# Designing a minibinder for an ArsR/SmtB family metalloregulator

The surface covered by this binder is mostly helical, with aliphatic and aromatic side chains interspersed among polar and charged ones. It belongs to an ArsR/SmtB family metalloregulatory transcription factor from Actinomycetota. The binder, 76 residues long, meets it with two helices and the loop between them.

Target sequence: MPKDLNCCSPLSDQRLSKPNTEQLAVGFAALSDPIRLKVFNIIASSPTEEVCACNLVKPVGRSQPTVSHHLKVLREAGLITSTKRGTWVWYRINTDRLSELRDVLR

Starting binder sequence: MSKKDLKKIKKYLKKTAKTAYNYFKELKKKGLSSLISSLMKEFLETLIEELERFFRESGDDDFDLDEFRAIFNYFQ

A model of the two together, with the target as the first chain:
């Protein structure tokens, strides 16, 4: 988990002024897989924009380990966030990250 | 942003666009247009805009941007 990247460091530091390029590539790559795109869209289409991990396997149509792998890739790319509630993990879209991908070259 | 970084981003933009095109084309064939969220529509619009910017100058013709926009508009 890249939580130790000090995300609060703005672009004022020249050595770190363009962390976006590698992270942008990871973001787009995370959505370049057909199953992963399906997983992402299912989460984004939820009426509450949250989906329990338990409810993703059947609509995706893949094994639980496969779905878990795709969720991990999406989470590591920052495209979804997760909250553990007891034994269940809930996922939601990280809309700030989507905006970042949209705005990267403006 | 370096030329190597831009080339890497263009590579994944192209791959993501192709993946999204095929996925939404299948949804269109199945009449499942209601399964595309507003967030996904925004992302696709952004993707198409970036592809136009990056590939117009290169003359890359393995993308039919008009067809991508037509598929996207079908789901509006």
């Amino acid at each position: 988990m890249p939580k130790d990247l000090n995300c609060c460091s703005p672009l004022s530091d020249q050595r770190l002024s363009k962390p976006n390029t590698e992270q942008l590539a990871v973001g787009f790559a995370a959505l370049s897989d057909p199953i992963r795109l399906k997983v992402f869209n299912i989460i984004a289409s939820s009426p509450t924009e949250e989906v329990c991990a338990c409810n993703l396997v059947k609509p995706v149509g893949r094994s639980q380990p496969t779905v878990s792998h795709h969720l991990k890739v999406l989470r590591e790319a920052g495209l979804i966030t997760s909250t553990k509630r007891g034994t269940w993990v809930w996922y939601r879209i990280n809309t700030d990250r989507l905006s970042e991908l949209r705005d990267v070259l403006r | 942003m370096s030329k190597k970084d831009l080339k890497k981003i263009k590579k994944y933009l192209k791959k993501t666009a192709k993946t999204a095109y095929n996925y939404f084309k299948e949804l269109k064939k199945k009449g499942l247009s209601s399964l595309i969220s507003s967030l996904m529509k925004e992302f696709l619009e952004t993707l198409i805009e970036e592809l136009e910017r990056f590939f117009r100058e290169s003359g890359d013709d393995d993308f039919d941007l008009d067809e991508f926009r037509a598929i996207f508009n079908y789901f509006q």

All structures and outcomes here are computed predictions, not experimental measurements. Each candidate is made from the best design so far, called the parent, and compared with it.

## Candidate 1: T16R and E50R

With T16R and E50R, predicted affinity decreases sharply. In the parent, Thr16 on the first helix hydrogen bonds to the target's Phe28 backbone and touches its Leu31, while Glu50 on the second helix rests against target Leu105. The candidate cannot be placed reliably on the target. A long, charged arginine may fit poorly at position 16, but the two effects cannot be separated.

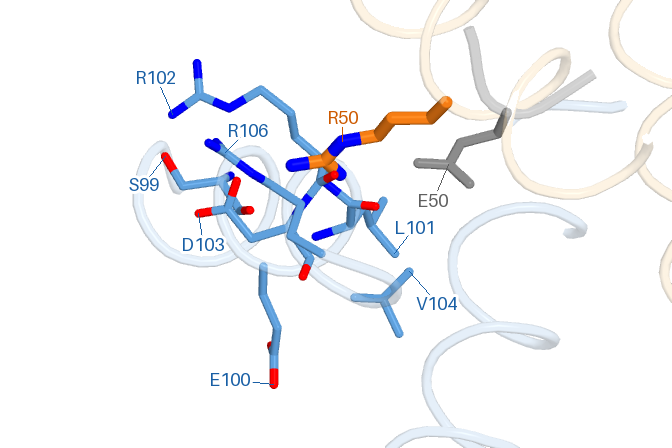
E50R overlaid on the parent's pose, with the old side chain gray, the new one orange, and target residues including Leu101, Arg102 and Arg106 blue. Dashes in these pictures mark polar contacts in a single prediction; the text counts only contacts that most of the models share.

## Candidate 2: I9T

I9T ranks about level with the parent and is not kept. Ile9, on the first helix, lies against target Thr21 and Leu24, whereas the smaller threonine only grazes target Leu24 and Ala25. Binder Asp5 also loses its packing with target Thr21, so these contacts seem to contribute little.

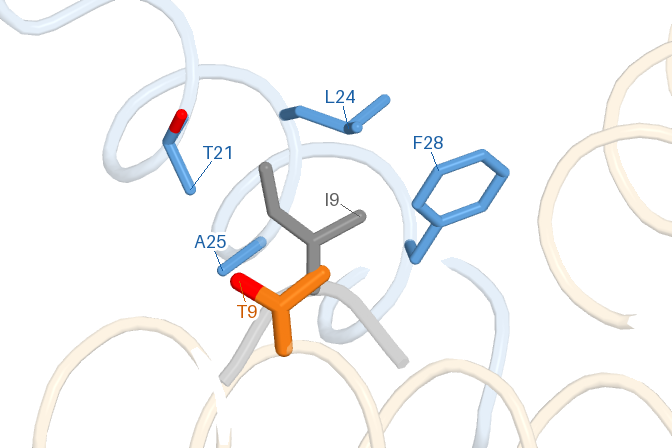
I9T beside target Thr21, Leu24, Ala25 and Phe28.

## Candidate 3: Y23S

The predicted effect of Y23S is strongly negative. Tyr23, on the first helix, spans target Leu37, Lys38 and Asn41 and hydrogen bonds to the last. With serine, no dependable binding pose emerges. Serine retains a hydroxyl, but presumably lacks the reach and packing surface that the ring provides.

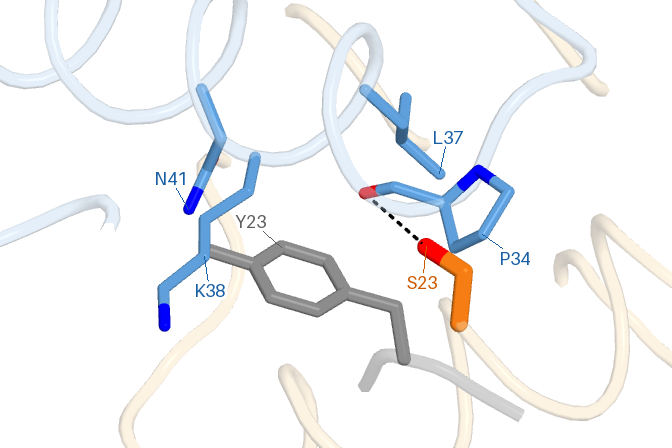
Y23S with target Pro34, Leu37, Lys38 and Asn41.

## Candidate 4: M1K and F43L

M1K with F43L leaves predicted affinity essentially unchanged, and the parent stays. Either residue at binder position 1 merely brushes target Thr21. On the second helix, Phe43 contacts target Phe28, Leu31 and Leu98, of which leucine retains only Leu31. A smaller hydrophobic residue appears tolerable here.

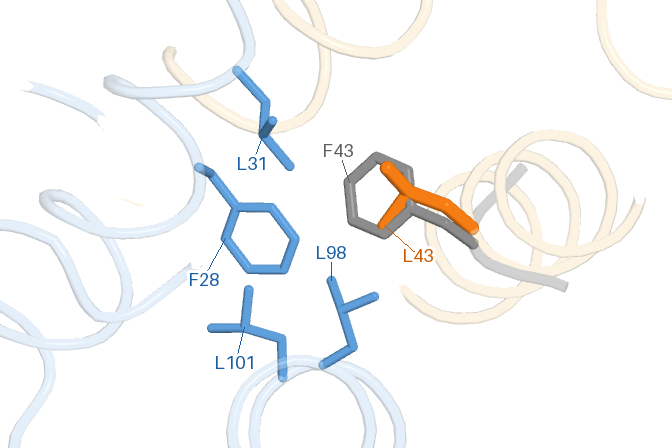
F43L among target Phe28, Leu31, Leu98 and Leu101.

## Candidate 5: T16I and I36L

The candidate carrying T16I and I36L ranks better and becomes the parent. Binder Ile16 gives up threonine's hydrogen bond and instead nestles against target Phe28, Leu31 and Ser32. Loop position 36 makes only glancing contact before and after. Elsewhere, binder Phe43 gains target Arg102 and binder Ile9 loses target Thr21. Broader nonpolar packing at position 16 is a plausible explanation, although neither change is tested alone.

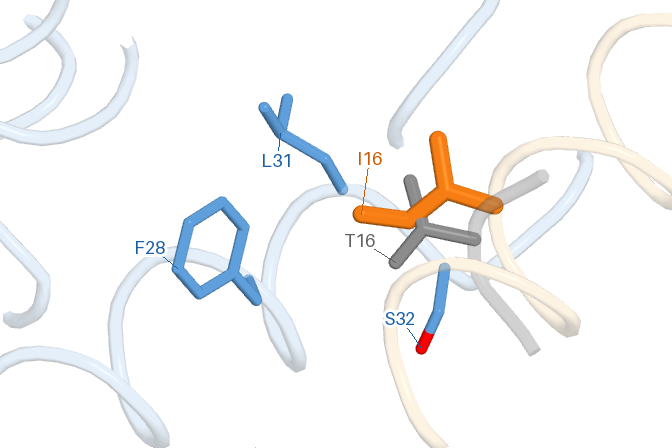
T16I beside target Phe28, Leu31 and Ser32.

## Candidate 6: D5N and Y12A

Together, D5N and Y12A rank far lower. On the parent's first helix, Asp5 hydrogen bonds to target Thr21, and Tyr12 covers target Ala25, Phe28 and Ala29. The candidate has no trustworthy pose. Removing the ring probably uncovers that hydrophobic patch, though D5N may contribute too.

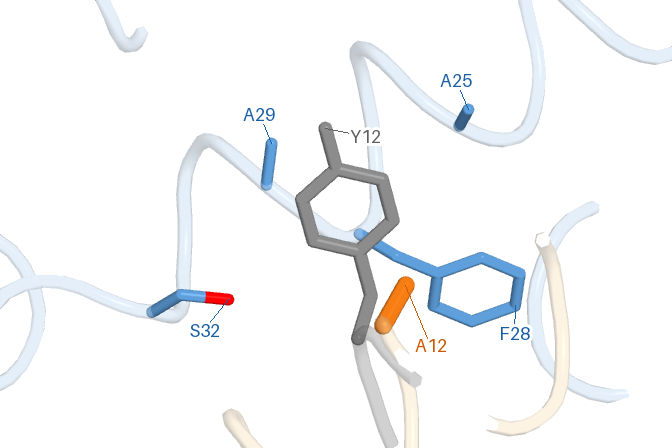
Y12A with target Ala25, Phe28, Ala29 and Ser32.

## Candidate 7: L47V

L47V increases predicted affinity and is carried forward. Leucine and valine at this second-helix position both make only marginal contact with target Leu105. The gain belongs to this single change, but the contacts do not explain it.

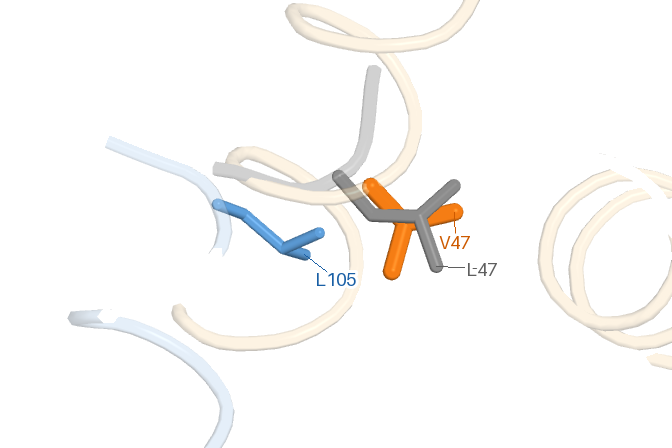
L47V near target Leu105.

## Candidate 8: I16L and S37W

Combining I16L with S37W gives a design far inferior by the score. In the parent, Ile16 fits against target Phe28, Leu31 and Ser32, while the loop's Ser37 hydrogen bonds to target Asn41 through both backbone and side chain and sits against target Ala44 and Ser45. The candidate's placement is uncertain. Tryptophan may be too bulky for the loop site, and leucine's different branching could also matter.

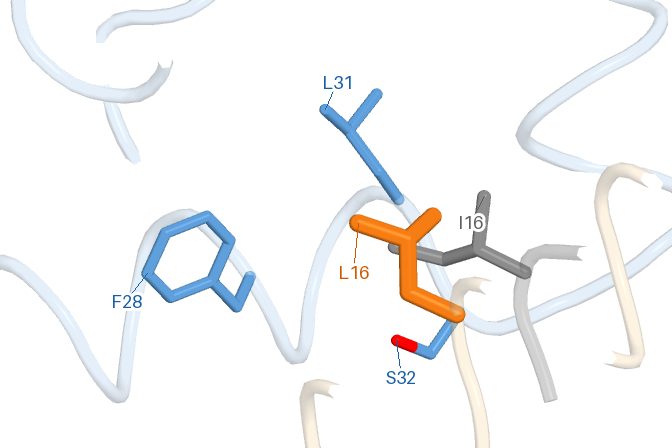
I16L alongside target Phe28, Leu31 and Ser32.

## Candidate 9: L39K

The predicted effect of L39K is neutral, so it is not adopted. Leu39, early in the second helix, touches target Ile93 and Thr95. Lysine keeps the latter contact and forms a salt bridge with target Glu49, which may offset the lost hydrophobic packing.

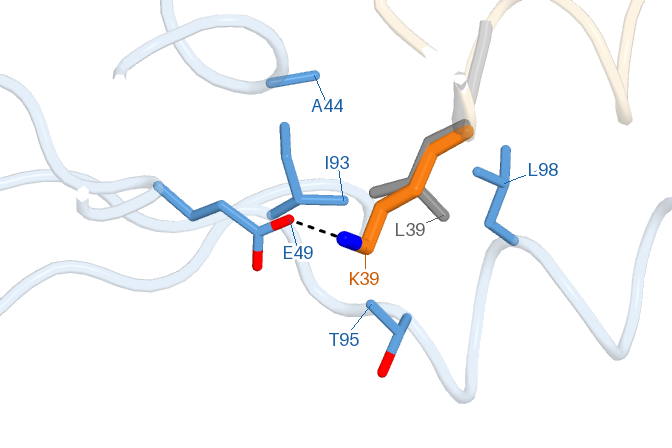
L39K with target Glu49, Ile93, Thr95 and Leu98.

## Candidate 10: I16W and T46F

With I16W and T46F, the design ranks much worse. Binder Trp16 contacts target Leu31 and hydrogen bonds to its backbone, but loses isoleucine's packing with target Phe28 and Ser32. On the second helix, Phe46 still touches target Arg102 and Leu105 but cannot make threonine's hydrogen bond to that arginine. The pose shifts, suggesting that the original arrangement cannot accommodate the added bulk.

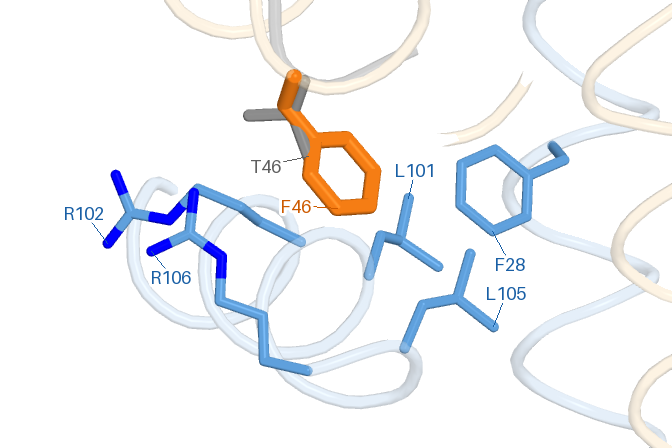
T46F near target Phe28, Leu101, Arg102 and Leu105.

## Candidate 11: L13W, T19K and M40Q

L13W, T19K and M40Q together greatly decrease predicted affinity. The parent's Leu13 meets target Phe28 and Leu105, its Thr19 meets target Pro34 and Leu37, and its Met40 meets target Leu37, Phe40 and Asn41. No reliable complex is predicted afterward. Added bulk, charge or polarity could each disturb these largely nonpolar contacts.

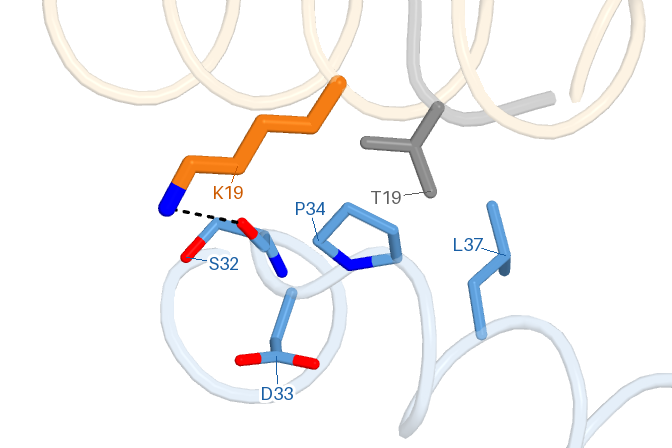
T19K beside target Ser32, Asp33, Pro34 and Leu37.

## Candidate 12: I16T and Q76L

The pair I16T and Q76L ranks far lower. Binder Thr16 regains the hydrogen bond to the target's Phe28 backbone but loses isoleucine's packing. Binder Thr19 gains contacts with target Ser32 and Asp33, while binder Thr46 loses its hydrogen bond to target Arg102. Since terminal position 76 has no lasting target contact in either form, the likely lesson is that packing at position 16 outweighs its hydrogen bond.

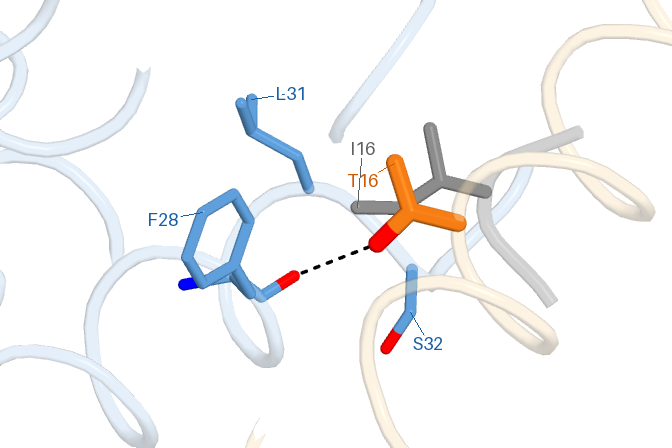
I16T with target Phe28, Leu31 and Ser32.

## Candidate 13: S37D and E42Y

For S37D with E42Y, the predicted effect is heavily negative. The parent's Ser37 hydrogen bonds to target Asn41, and its second-helix Glu42 forms a salt bridge with target Arg102. The candidate finds no convincing pose. Aspartate may bring unwelcome charge to the loop site, and tyrosine cannot form the salt bridge; either could be responsible.

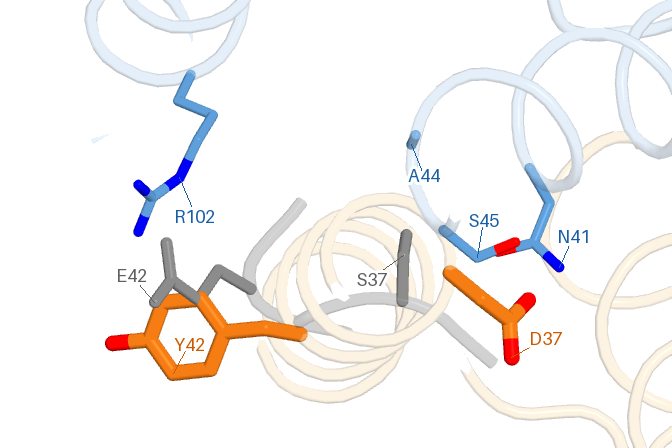
S37D and E42Y overlaid on the parent's pose, with target Asn41, Ala44, Ser45 and Arg102.

## Candidate 14: T19A, N22K and L44M

T19A, N22K and L44M yield a design superior by the score, and all three are kept. Binder Thr19 touches target Pro34 and Leu37, whereas alanine settles against target Ser32, Asp33 and Pro34. From positions previously without stable contact, binder Lys22 reaches target Pro34 and binder Met44 reaches target Leu37.

Binder Tyr23 also gains target Leu37, and binder Glu26 forms a salt bridge with target Lys38, although binder Lys30 brings a like charge nearby. Alanine may let the first helix sit closer while the longer side chains extend the interface, but the credit belongs to the set.

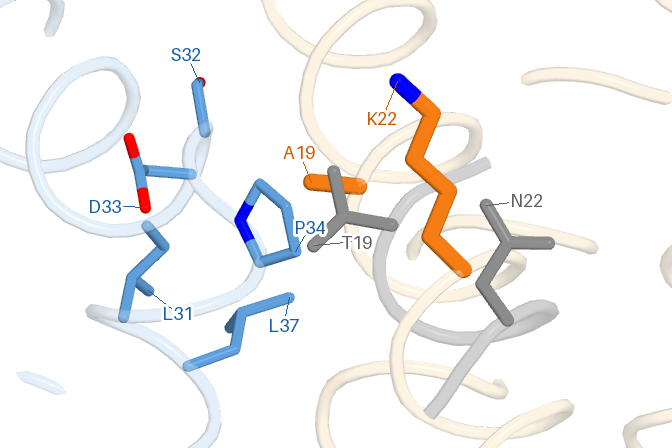
T19A and N22K near target Ser32, Asp33, Pro34 and Leu37.

## Candidate 15: K8I and E50R

With K8I and E50R, the candidate ranks higher and becomes the parent. Binder position 8 loses a faint contact with target Thr21. Where binder Glu50 only skims target Leu105, arginine lies against it and hydrogen bonds to its backbone. Binder Arg53 gains a bond to that backbone too, and binder Thr46 gains packing with target Arg102.

Unlike glutamate, arginine can donate hydrogen bonds to a carbonyl, which may explain the gain, though K8I could contribute. E50R also appears in candidate 1, so that loss more likely reflects T16R or the different parent.

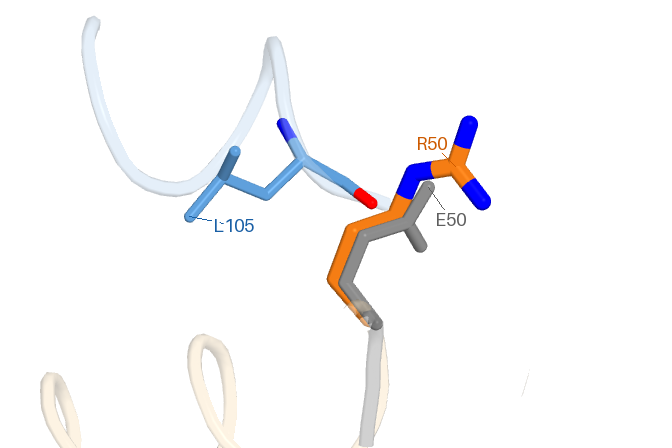
E50R beside target Leu105.

## Candidate 16: M40W and T46S

Under M40W and T46S, predicted affinity decreases steeply. Binder Trp40 retains target Leu37 and Phe40, adds target Leu98 and hydrogen bonds to target Asn41. However, binder Leu39 loses target Ala44, binder Met44 loses target Leu37, and binder Arg53 loses its bond to target Leu105. Binder Ser46 keeps target Leu105 but no longer engages target Arg102. Tryptophan may crowd its neighbors, and serine may be too small to replace threonine.

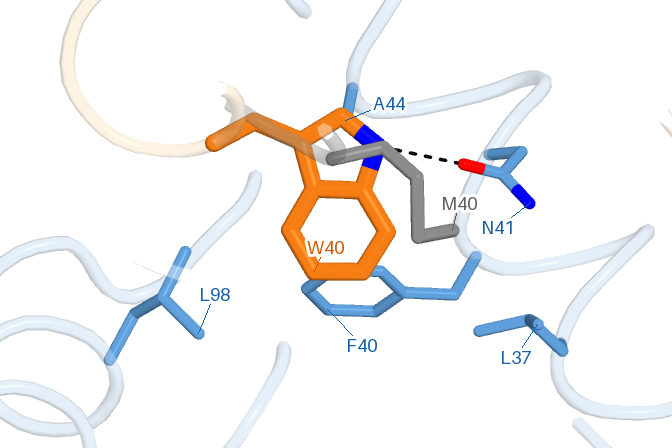
M40W among target Leu37, Phe40, Asn41 and Leu98.

## Candidate 17: S34G, L35S and L39E

S34G, L35S and L39E together rank about the same as the parent, which is retained. Loop position 34 remains without steady contact. Position 35 keeps its backbone hydrogen bond to target Asn41 and adds one to target Ser45, so its side chain may matter little. Binder Glu39 retains target Ala44 and Leu98 but loses target Ile93 and Thr95, and binder Met40 loses target Phe40, with no evident net cost.

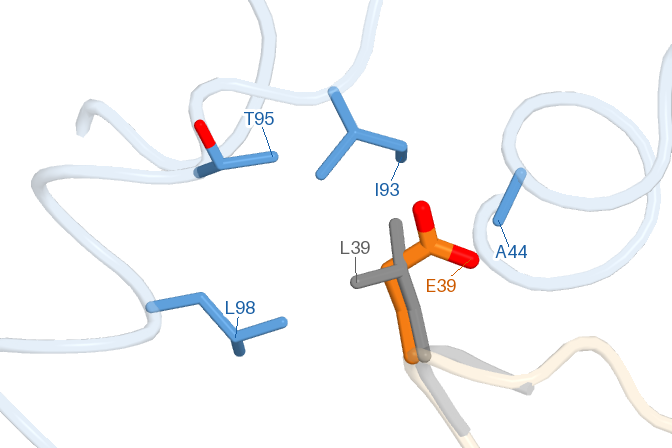
L39E with target Ala44, Ile93, Thr95 and Leu98.

## The final design

The best design is candidate 15, which ranks far better than the start and carries K8I, T16I, T19A, N22K, I36L, L44M, L47V and E50R.

Final binder sequence: MSKKDLKIIKKYLKKIAKAAYKYFKELKKKGLSSLLSSLMKEFMETVIERLERFFRESGDDDFDLDEFRAIFNYFQ

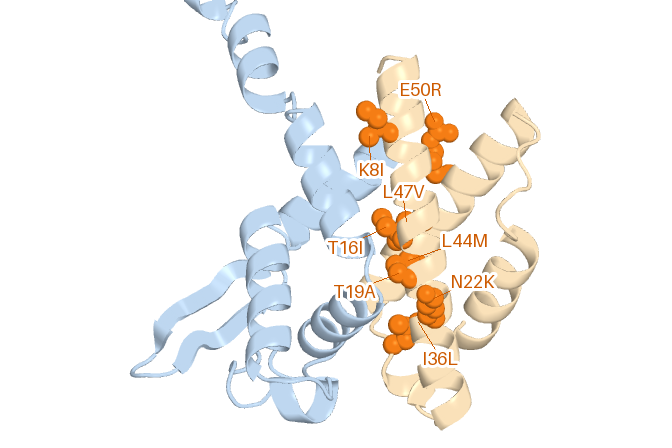
The final complex, with the target pale blue, the binder pale orange, and side chains that differ from the start as orange spheres.

## What this target wants from a binder

The predictions favor well-fitted hydrophobic cover around target Phe28 and Leu31, supplied by binder Tyr12, Leu13, Ile16 and Phe43. Further along, they favor a small Ala19 with Lys22 at target Pro34, and flexible methionines at binder positions 40 and 44 over target Leu37. Most of these preferences are inferred from combined changes. Direct evidence supports binder Tyr23, whose ring and hydroxyl engage target Asn41, and valine over leucine at position 47.

The favored polar contacts join binder Ser37 to target Asn41, binder Glu26 to target Lys38, binder Glu42 and Thr46 to target Arg102, and binder Arg50 and Arg53 to the target's C-terminal backbone. Binder positions 9, 35 and 39 appear more permissive, and 43 accepts leucine.

The predictions argue against stripping the rings from binder positions 12 and 23, and suggest avoiding large aromatics at 13, 16, 37, 40 and 46, or charge at 16, 19 and 37.